Designing a minibinder against Dictyostelium discoideum uridine-cytidine kinase B

The site on uridine-cytidine kinase B posed a mixed chemical problem: a strand edge offering backbone hydrogen bonds lay beside a hydrophobic helix face, with charged residues on the rim. All structures and binding changes here were computed, not measured.

Target sequence: MKYMENNNTSHSKHPFIIGVTGGTASGKTTVCDEIMKRLENKRIAIICLDSFYRPLSKEDRETVASYNFDHPDAFDWSLVENALRDLKDGKDIEIPTYCFKSHSRLEETVGLGDVDVILFEGILSFYTQSLREQMDIKIFVDTDSDTRLSRRVMRDIAERGRSLEGVLYQYEKFVKPAFDDYILPTKKHADVIIPRGADNVVAIDLIVQHISSKLSEKESFRKSQGQLNVNGGSNTASSVNHA

Starting 73-residue binder: MEKYAVVIDIDGIDYKFFRESENTLISKIDENNYFLLYLEEGILDVYIGNEHILSFKLTEEETEEVYRVIARN

Folding the sequences together gives this model.
Amino acid sequence: MKYMENNNTSHSKHPFIIGVTGGTASGKTTVCDEIMKRLENKRIAIICLDSFYRPLSKEDRETVASYNFDHPDAFDWSLVENALRDLKDGKDIEIPTYCFKSHSRLEETVGLGDVDVILFEGILSFYTQSLREQMDIKIFVDTDSDTRLSRRVMRDIAERGRSLEGVLYQYEKFVKPAFDDYILPTKKHADVIIPRGADNVVAIDLIVQHISSKLSEKESFRKSQGQLNVNGGSNTASSVNHA
Amino acid sequence: MEKYAVVIDIDGIDYKFFRESENTLISKIDENNYFLLYLEEGILDVYIGNEHILSFKLTEEETEEVYRVIARN
Repeated sequence: MKYMENNNTSHSKHPFIIGVTGGTASGKTTVCDEIMKRLENKRIAIICLDSFYRPLSKEDRETVASYNFDHPDAFDWSLVENALRDLKDGKDIEIPTYCFKSHSRLEETVGLGDVDVILFEGILSFYTQSLREQMDIKIFVDTDSDTRLSRRVMRDIAERGRSLEGVLYQYEKFVKPAFDDYILPTKKHADVIIPRGADNVVAIDLIVQHISSKLSEKESFRKSQGQLNVNGGSNTASSVNHA
Repeated sequence: MEKYAVVIDIDGIDYKFFRESENTLISKIDENNYFLLYLEEGILDVYIGNEHILSFKLTEEETEEVYRVIARN
């Protein structure tokens, strides 16, 4: 009897794309990390929107304290939209790398391809329709603003060497207005909303179950299309009751 | 003797929803664990231990189907 080796590359060339958004310091990265840990037997990559910041002009570098990194204009949308579209089409991509110390795009890139699941996270992950169209699930991490401010202050002082006055100035001038004007309105596009952020471990467990269900559903649809699926109840839940 | 308004499949499990108010349906698993569906918003809230854990947003198609079914009941 002939058998196929377990080195069969029948994994999807079209990754399942999960968008994750929320305000600064909402816990988006932690939610992504916890999902990645719990999605067993999947090749998973995390893509951060902040890798796609536009290089600053000389003028902007000279006045970087006045530059609004939370504004949509700060991001290279064509680059990120092309990258996500290429990934959805099963193509390999190169992800830029960004130096937050020098506020510049580095020459190095990170190659990405041959993955089952992409977690695409950022403060403005849902900003453009082109990005939203590539995502199979959209998650909004809805952490209270006072919690996010507290986390941002602690992080920026402890890890980035900033003054309290500088952090609060940046928050009031740029971060809070950008959240209200650009980030919060994208919550309407979410398929799943997580209150209290990454501390909500029960929600993370439920989200992983939901993702697993959607992955199984997509695999079943793909197999049906390859077999010229006869439309026998696969568009309703009743088809499950007759197996 | 309760009449359910609709049955909704959530991740492969069927849940019976009962009308709680003009805009809400509820599916109680037990006293502390339940789903609340807000019909106009198309939002399904999950409660565990009487705490709101997360929200799912129904698609427009799912929302329309819910309205169609409850209108017949």

Initially, the binder's sixth strand paired with target Asp191 and Ile193 through the backbones of Lys57 and Ser55. Binder Ile53, Leu54 and Phe56 covered the neighboring helix, while Glu51 formed a salt bridge with target Arg196. Each variant added binder mutations to the reference, meaning the best design so far.

1. The predicted grip of the Asp9Asn/Lys57Leu variant tightened greatly. Leu57 kept the backbone pairing with target Asp191 and traded a hydrogen bond to target Lys188 for packing against Lys188 and Ile193, whose carbon surfaces plausibly suited leucine. Asn9, like the aspartate, only grazed the target. Both mutations entered the reference, their contributions unresolved.

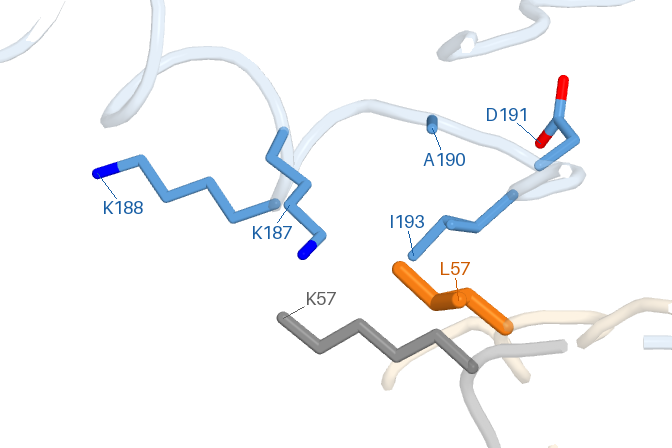
Lys57Leu (old side chain gray, new orange) with target Lys188, Asp191 and Ile193 (blue). In every panel, a dashed line is a polar contact in that particular model; the description keeps to bonds found in a majority of the models.

2. Thr59Met with Val69Tyr was modeled next and appeared to impair binding severely. Neither original residue had held a steady contact, and the variant could not be placed reliably. A bulky tyrosine may have disturbed the packing of the binder's helix.

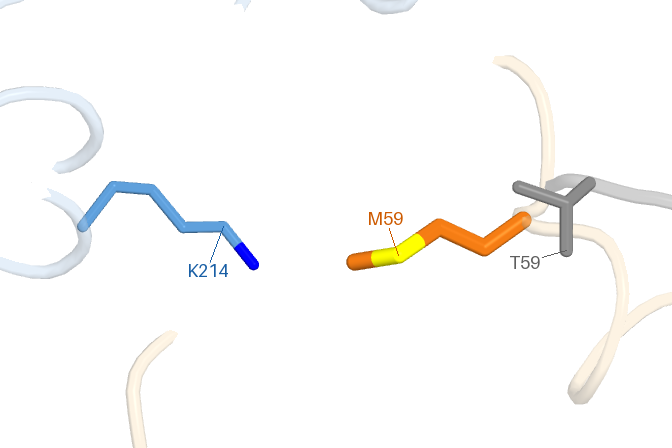
Thr59Met with target Lys214.

3. Within the binder, Ile48Leu and Glu61Leu decreased predicted affinity. Residue 48 still only brushed target Val202 and Leu206, Leu61 grazed target Thr236, and binder residues 9 to 11 gained contacts with target His242. These changes did not explain the loss.

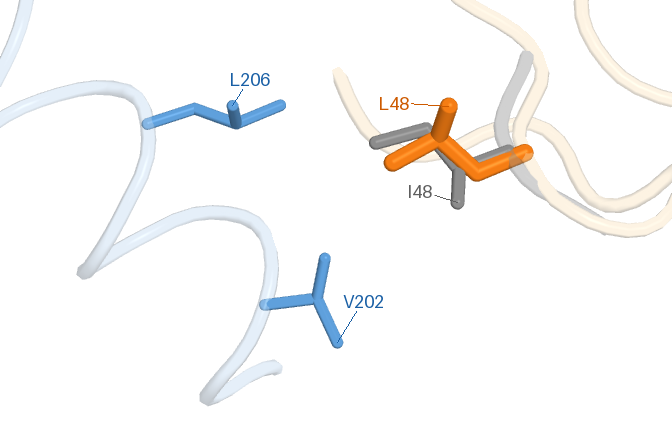
Ile48Leu with target Val202 and Leu206.

4. The computed grip of the Val7Ile/Ile8Leu/Asn9Asp/Leu57Lys variant loosened sharply. The binder's first strand gained backbone bonds to target Val240 and His242, but restoring Lys57 removed the leucine's packing against target Lys188 and Ile193. That loss, or the change at position 8, may have outweighed the new bonds.

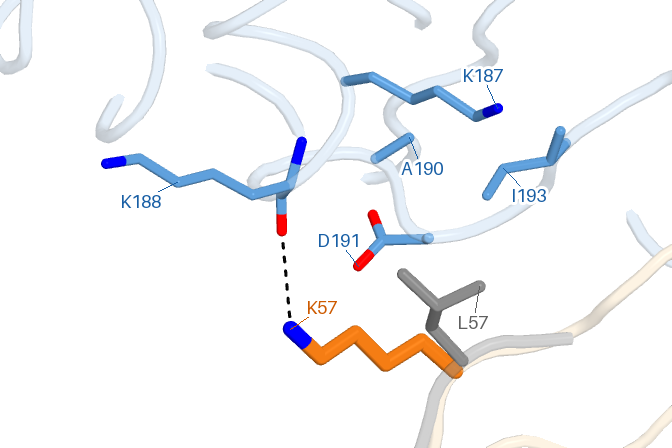
Leu57Lys with target Lys188, Asp191 and Ile193.

5. Modeled together, Val7Thr, Ile8Leu, His52Glu and Ser55Trp appeared to impair binding greatly. Residues 52 and 55 kept their backbone bonds, Trp55 added packing against target Lys187 and Ile193, and residues 7 and 8 still lacked steady contacts. The pose shifted, perhaps to accommodate the large indole, but no cause was clear.

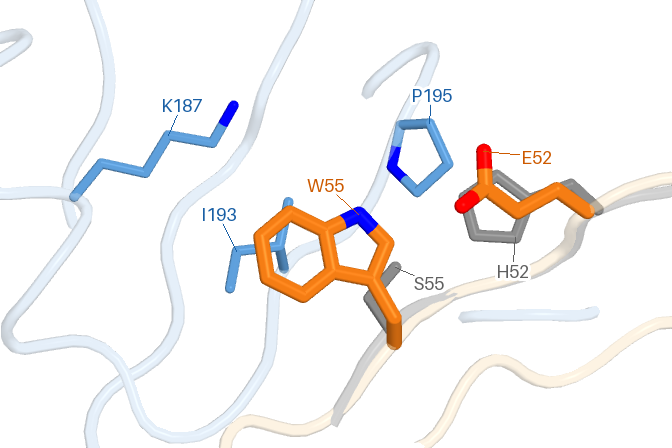
Ser55Trp and His52Glu with target Lys187, Ile193 and Pro195.

6. The Tyr4Leu/Ile8Met/Phe56Ser/Glu62Tyr combination decreased predicted affinity steeply, leaving no dependable binding pose. Phe56 had rested against target Val192 and His210, and Glu62 against target Leu228. A small, polar serine probably could not replace the aromatic ring, although the other mutations may also have mattered.

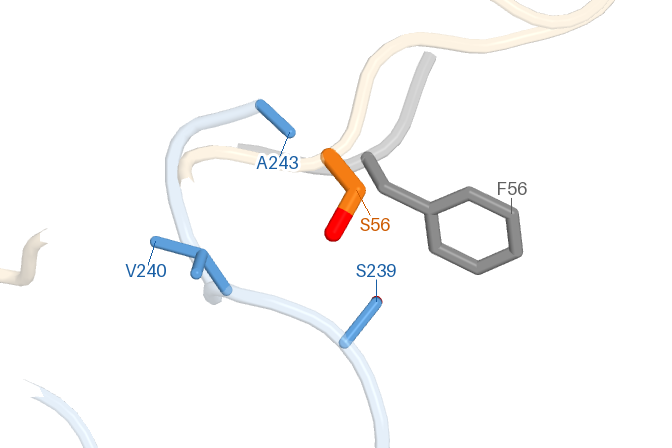
Phe56Ser, with the old binder superimposed on the new pose, and target Ser239, Val240 and Ala243.

7. With Tyr4Glu, His52Lys, Ser55Thr and Val69Ser, the expected grip loosened. Thr55 added packing against target Ile193, but residue 52 lost its backbone hydrogen bond to target Arg196, whose positive charge may have disfavored lysine. Binder positions 4 and 69 made no lasting contact before or after.

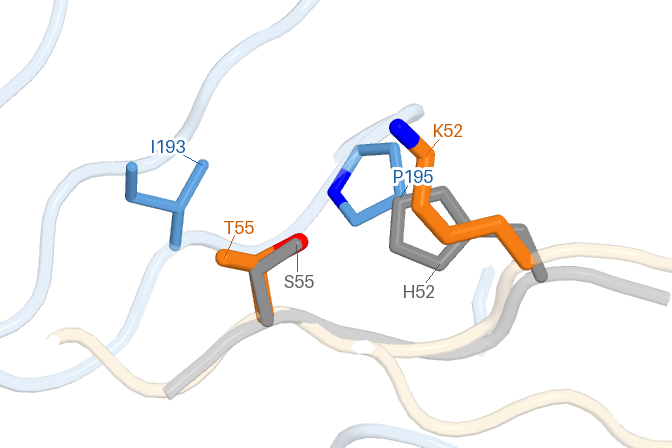
Ser55Thr and His52Lys with target Ile193 and Pro195.

8. Val7Arg, Asn9Tyr, Val69Ser and Asn73Phe appeared to impair binding in the model. Residue 9 lost its faint contact with target Ser239 and Asn241, and none of the new side chains engaged the target steadily. The contacts offered little further explanation.

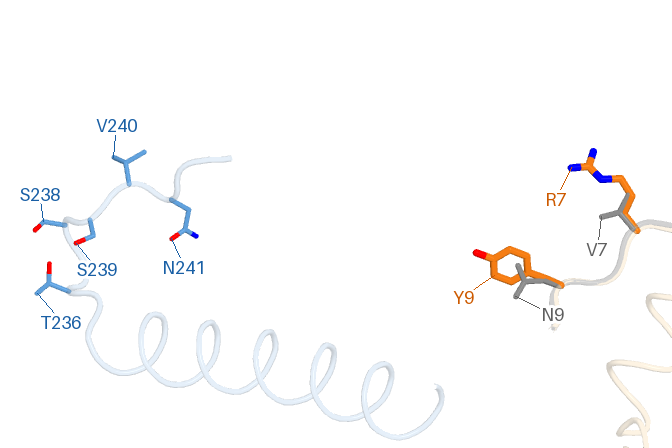
Asn9Tyr and Val7Arg with target Ser239, Val240 and Asn241.

9. Tyr4Leu, Leu54Met and Leu58Tyr together increased predicted affinity slightly. Met54 retained the packing against target Val192, Leu206 and Ile207 but lost Ala203, and in the shifted pose binder Leu57 reached target Ala190. Residues 4 and 58 stayed off the interface. Flexible methionine may have suited the hydrophobic patch, though it was not tested alone. This variant became the reference.

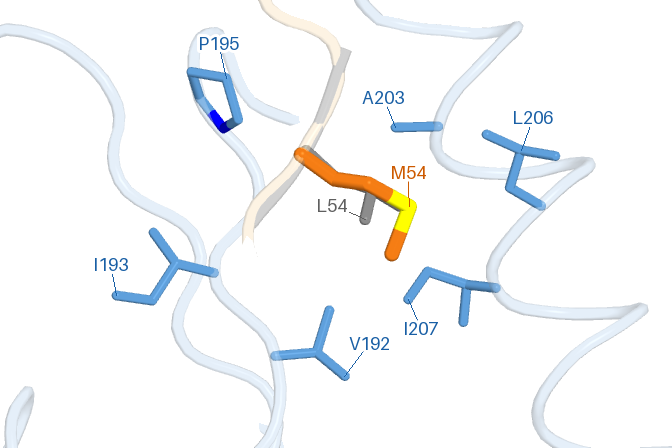
Leu54Met with target Val192, Ala203, Leu206 and Ile207.

10. The predicted grip of the Lys28Arg/His52Leu/Ser55Ile/Glu62Gln variant tightened. Ile55 kept serine's backbone pairing with target Ile193 and added packing against it, as might be expected of a hydrophobic, strand-favoring residue. Gln62 gained a hydrogen bond to the backbone of target Ala243, and binder Ile48 settled against target Leu206. Leu52 preserved the backbone bond to target Arg196, while Arg28 made no steady contact. All four mutations were carried forward.

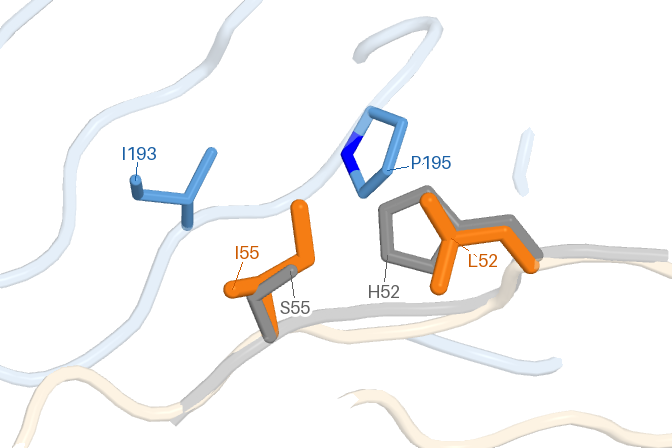
Ser55Ile and His52Leu with target Ile193 and Pro195.

11. Modeling Asp11Asn with Met54Leu appeared to leave binding essentially unaffected. Asn11 kept the hydrogen bond to target His210 and added one to the backbone of target Leu206. Leu54 held methionine's contacts plus target Ile194, while binder Ile48 lost its packing. Gains and losses may have balanced, and the reference stood.

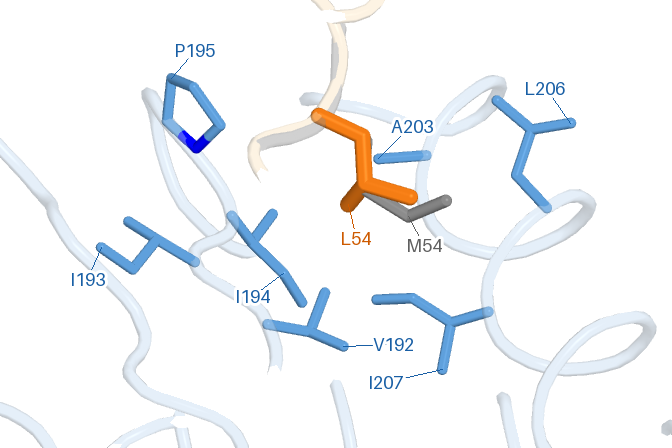
Met54Leu with target Val192, Ile194, Leu206 and Ile207.

12. Within the binder, Ile10Tyr, Asp11Gln, Met54Leu and Tyr58Arg greatly decreased computed affinity. Tyr10 took over residue 11's hydrogen bond to target His210, and Leu54 stayed on the hydrophobic patch. Arg58 formed a salt bridge with target Asp191 but approached target Lys138. Repulsion there, or the rearrangement around His210, may have outweighed the added polar contacts.

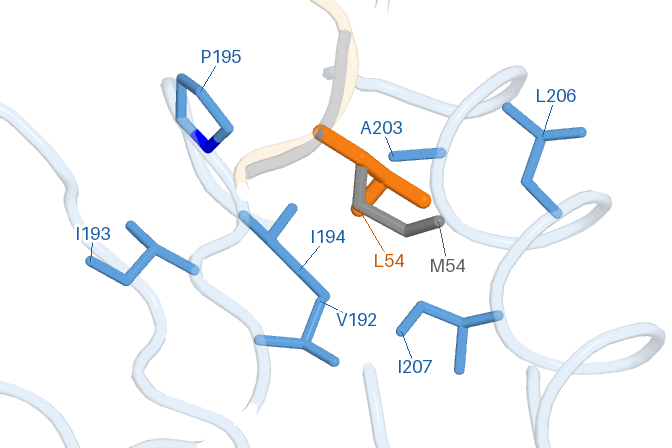
Met54Leu with target Ile194, Ala203, Leu206 and Ile207.

13. The modeled grip of the Ile8Leu/Met54Leu variant loosened. Leu54 again added target Ile194 to its contacts, while residue 8 lost its light touch on target Val240 and His242. Because Met54Leu had been tolerated in variant 11, suspicion fell on Ile8Leu, which removed a beta-branched residue from a strand.

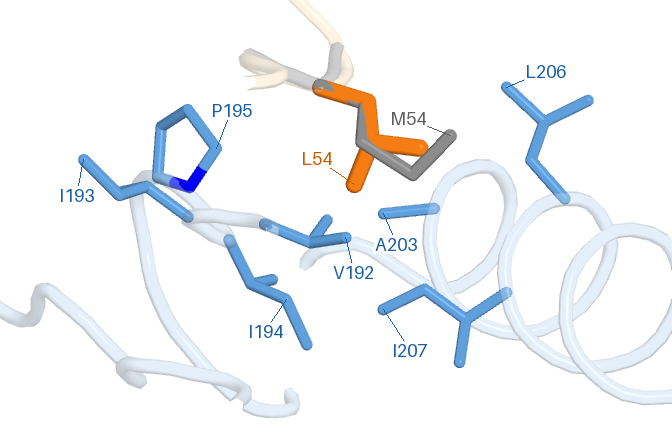
Met54Leu beside target Val192, Ile194 and Leu206.

14. Met54Leu, Val69Ile and Arg72Gln were modeled together and appeared to leave binding about the same. Leu54 packed as in variant 13, residue 69 slid from target Ala237 toward Ser239, and Gln72 lost arginine's hold on target Ala237. New hydrogen bonds between binder Val7 and target Ser239 may have compensated. The reference was retained.

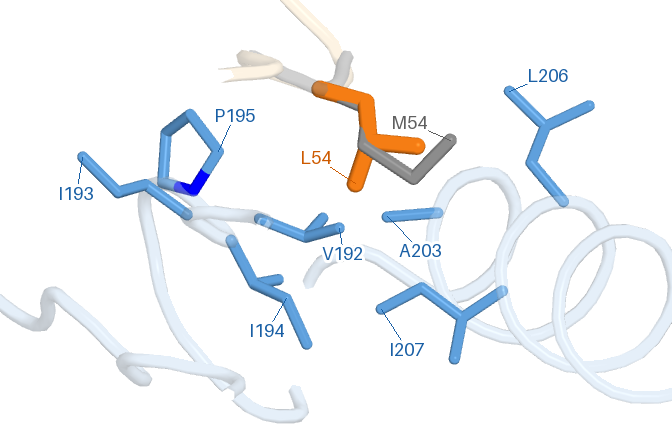
Met54Leu beside target Val192, Ile194 and Ile207.

15. Ile8Leu, Leu52His and Gln62Glu decreased predicted affinity drastically. In the reference, Leu52 had bonded to target Arg196 and Gln62 to target Ala243, but the new pose was too uncertain for comparison. The variant undid half of variant 10 and again replaced Ile8, so no single mutation could be blamed.

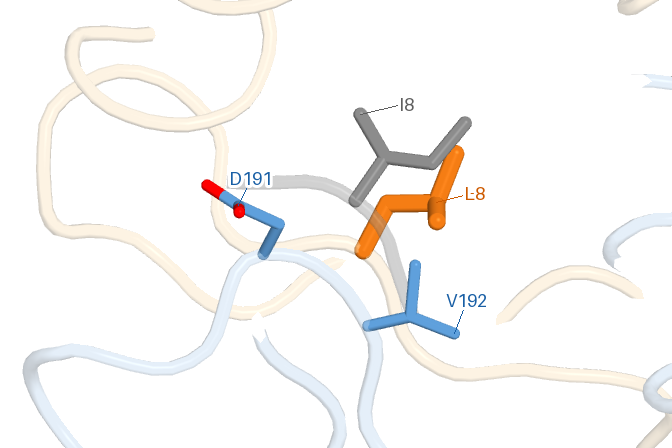
Ile8Leu, with the old binder superimposed on the new pose, and target Asp191 and Val192.

The best design was variant 10, predicted to bind far better than the start. It carried Tyr4Leu, Asp9Asn, Lys28Arg, His52Leu, Leu54Met, Ser55Ile, Lys57Leu, Leu58Tyr and Glu62Gln.

Final sequence: MEKLAVVINIDGIDYKFFRESENTLISRIDENNYFLLYLEEGILDVYIGNELIMIFLYTEEQTEEVYRVIARN

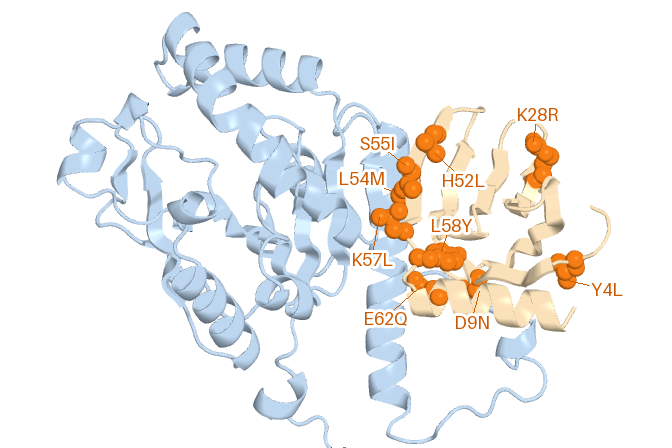
The whole final complex, with the target pale blue, the binder pale orange and side chains differing from the start as orange spheres.

The predictions favored a binder strand that paired with target Asp191 and Ile193 and carried hydrophobic side chains on both faces. Binder Ile55 and Leu57 covered target Ile193, while Phe56 and methionine or leucine at position 54 lay against target Val192 and the adjacent helix, which binder Ile48 and Ile53 also touched. Polar groups suited the rim, with binder Glu51 at target Arg196 and aspartate or asparagine at position 11 bonding to target His210. In the confidently modeled final complex, binder Val7 and Asn9 also paired with the target's C-terminal segment, backed by Gln62, Val69 and Arg72 from the binder's helix.

The predictions argued against replacing binder Ile8, since every variant that did so fared worse. More tentatively, they disfavored serine at position 56, tryptophan at 55, lysine at 57 and charged residues at 52 or 58. All of these preferences were inferred from combined mutations, and extra contacts alone did not ensure stronger predicted binding.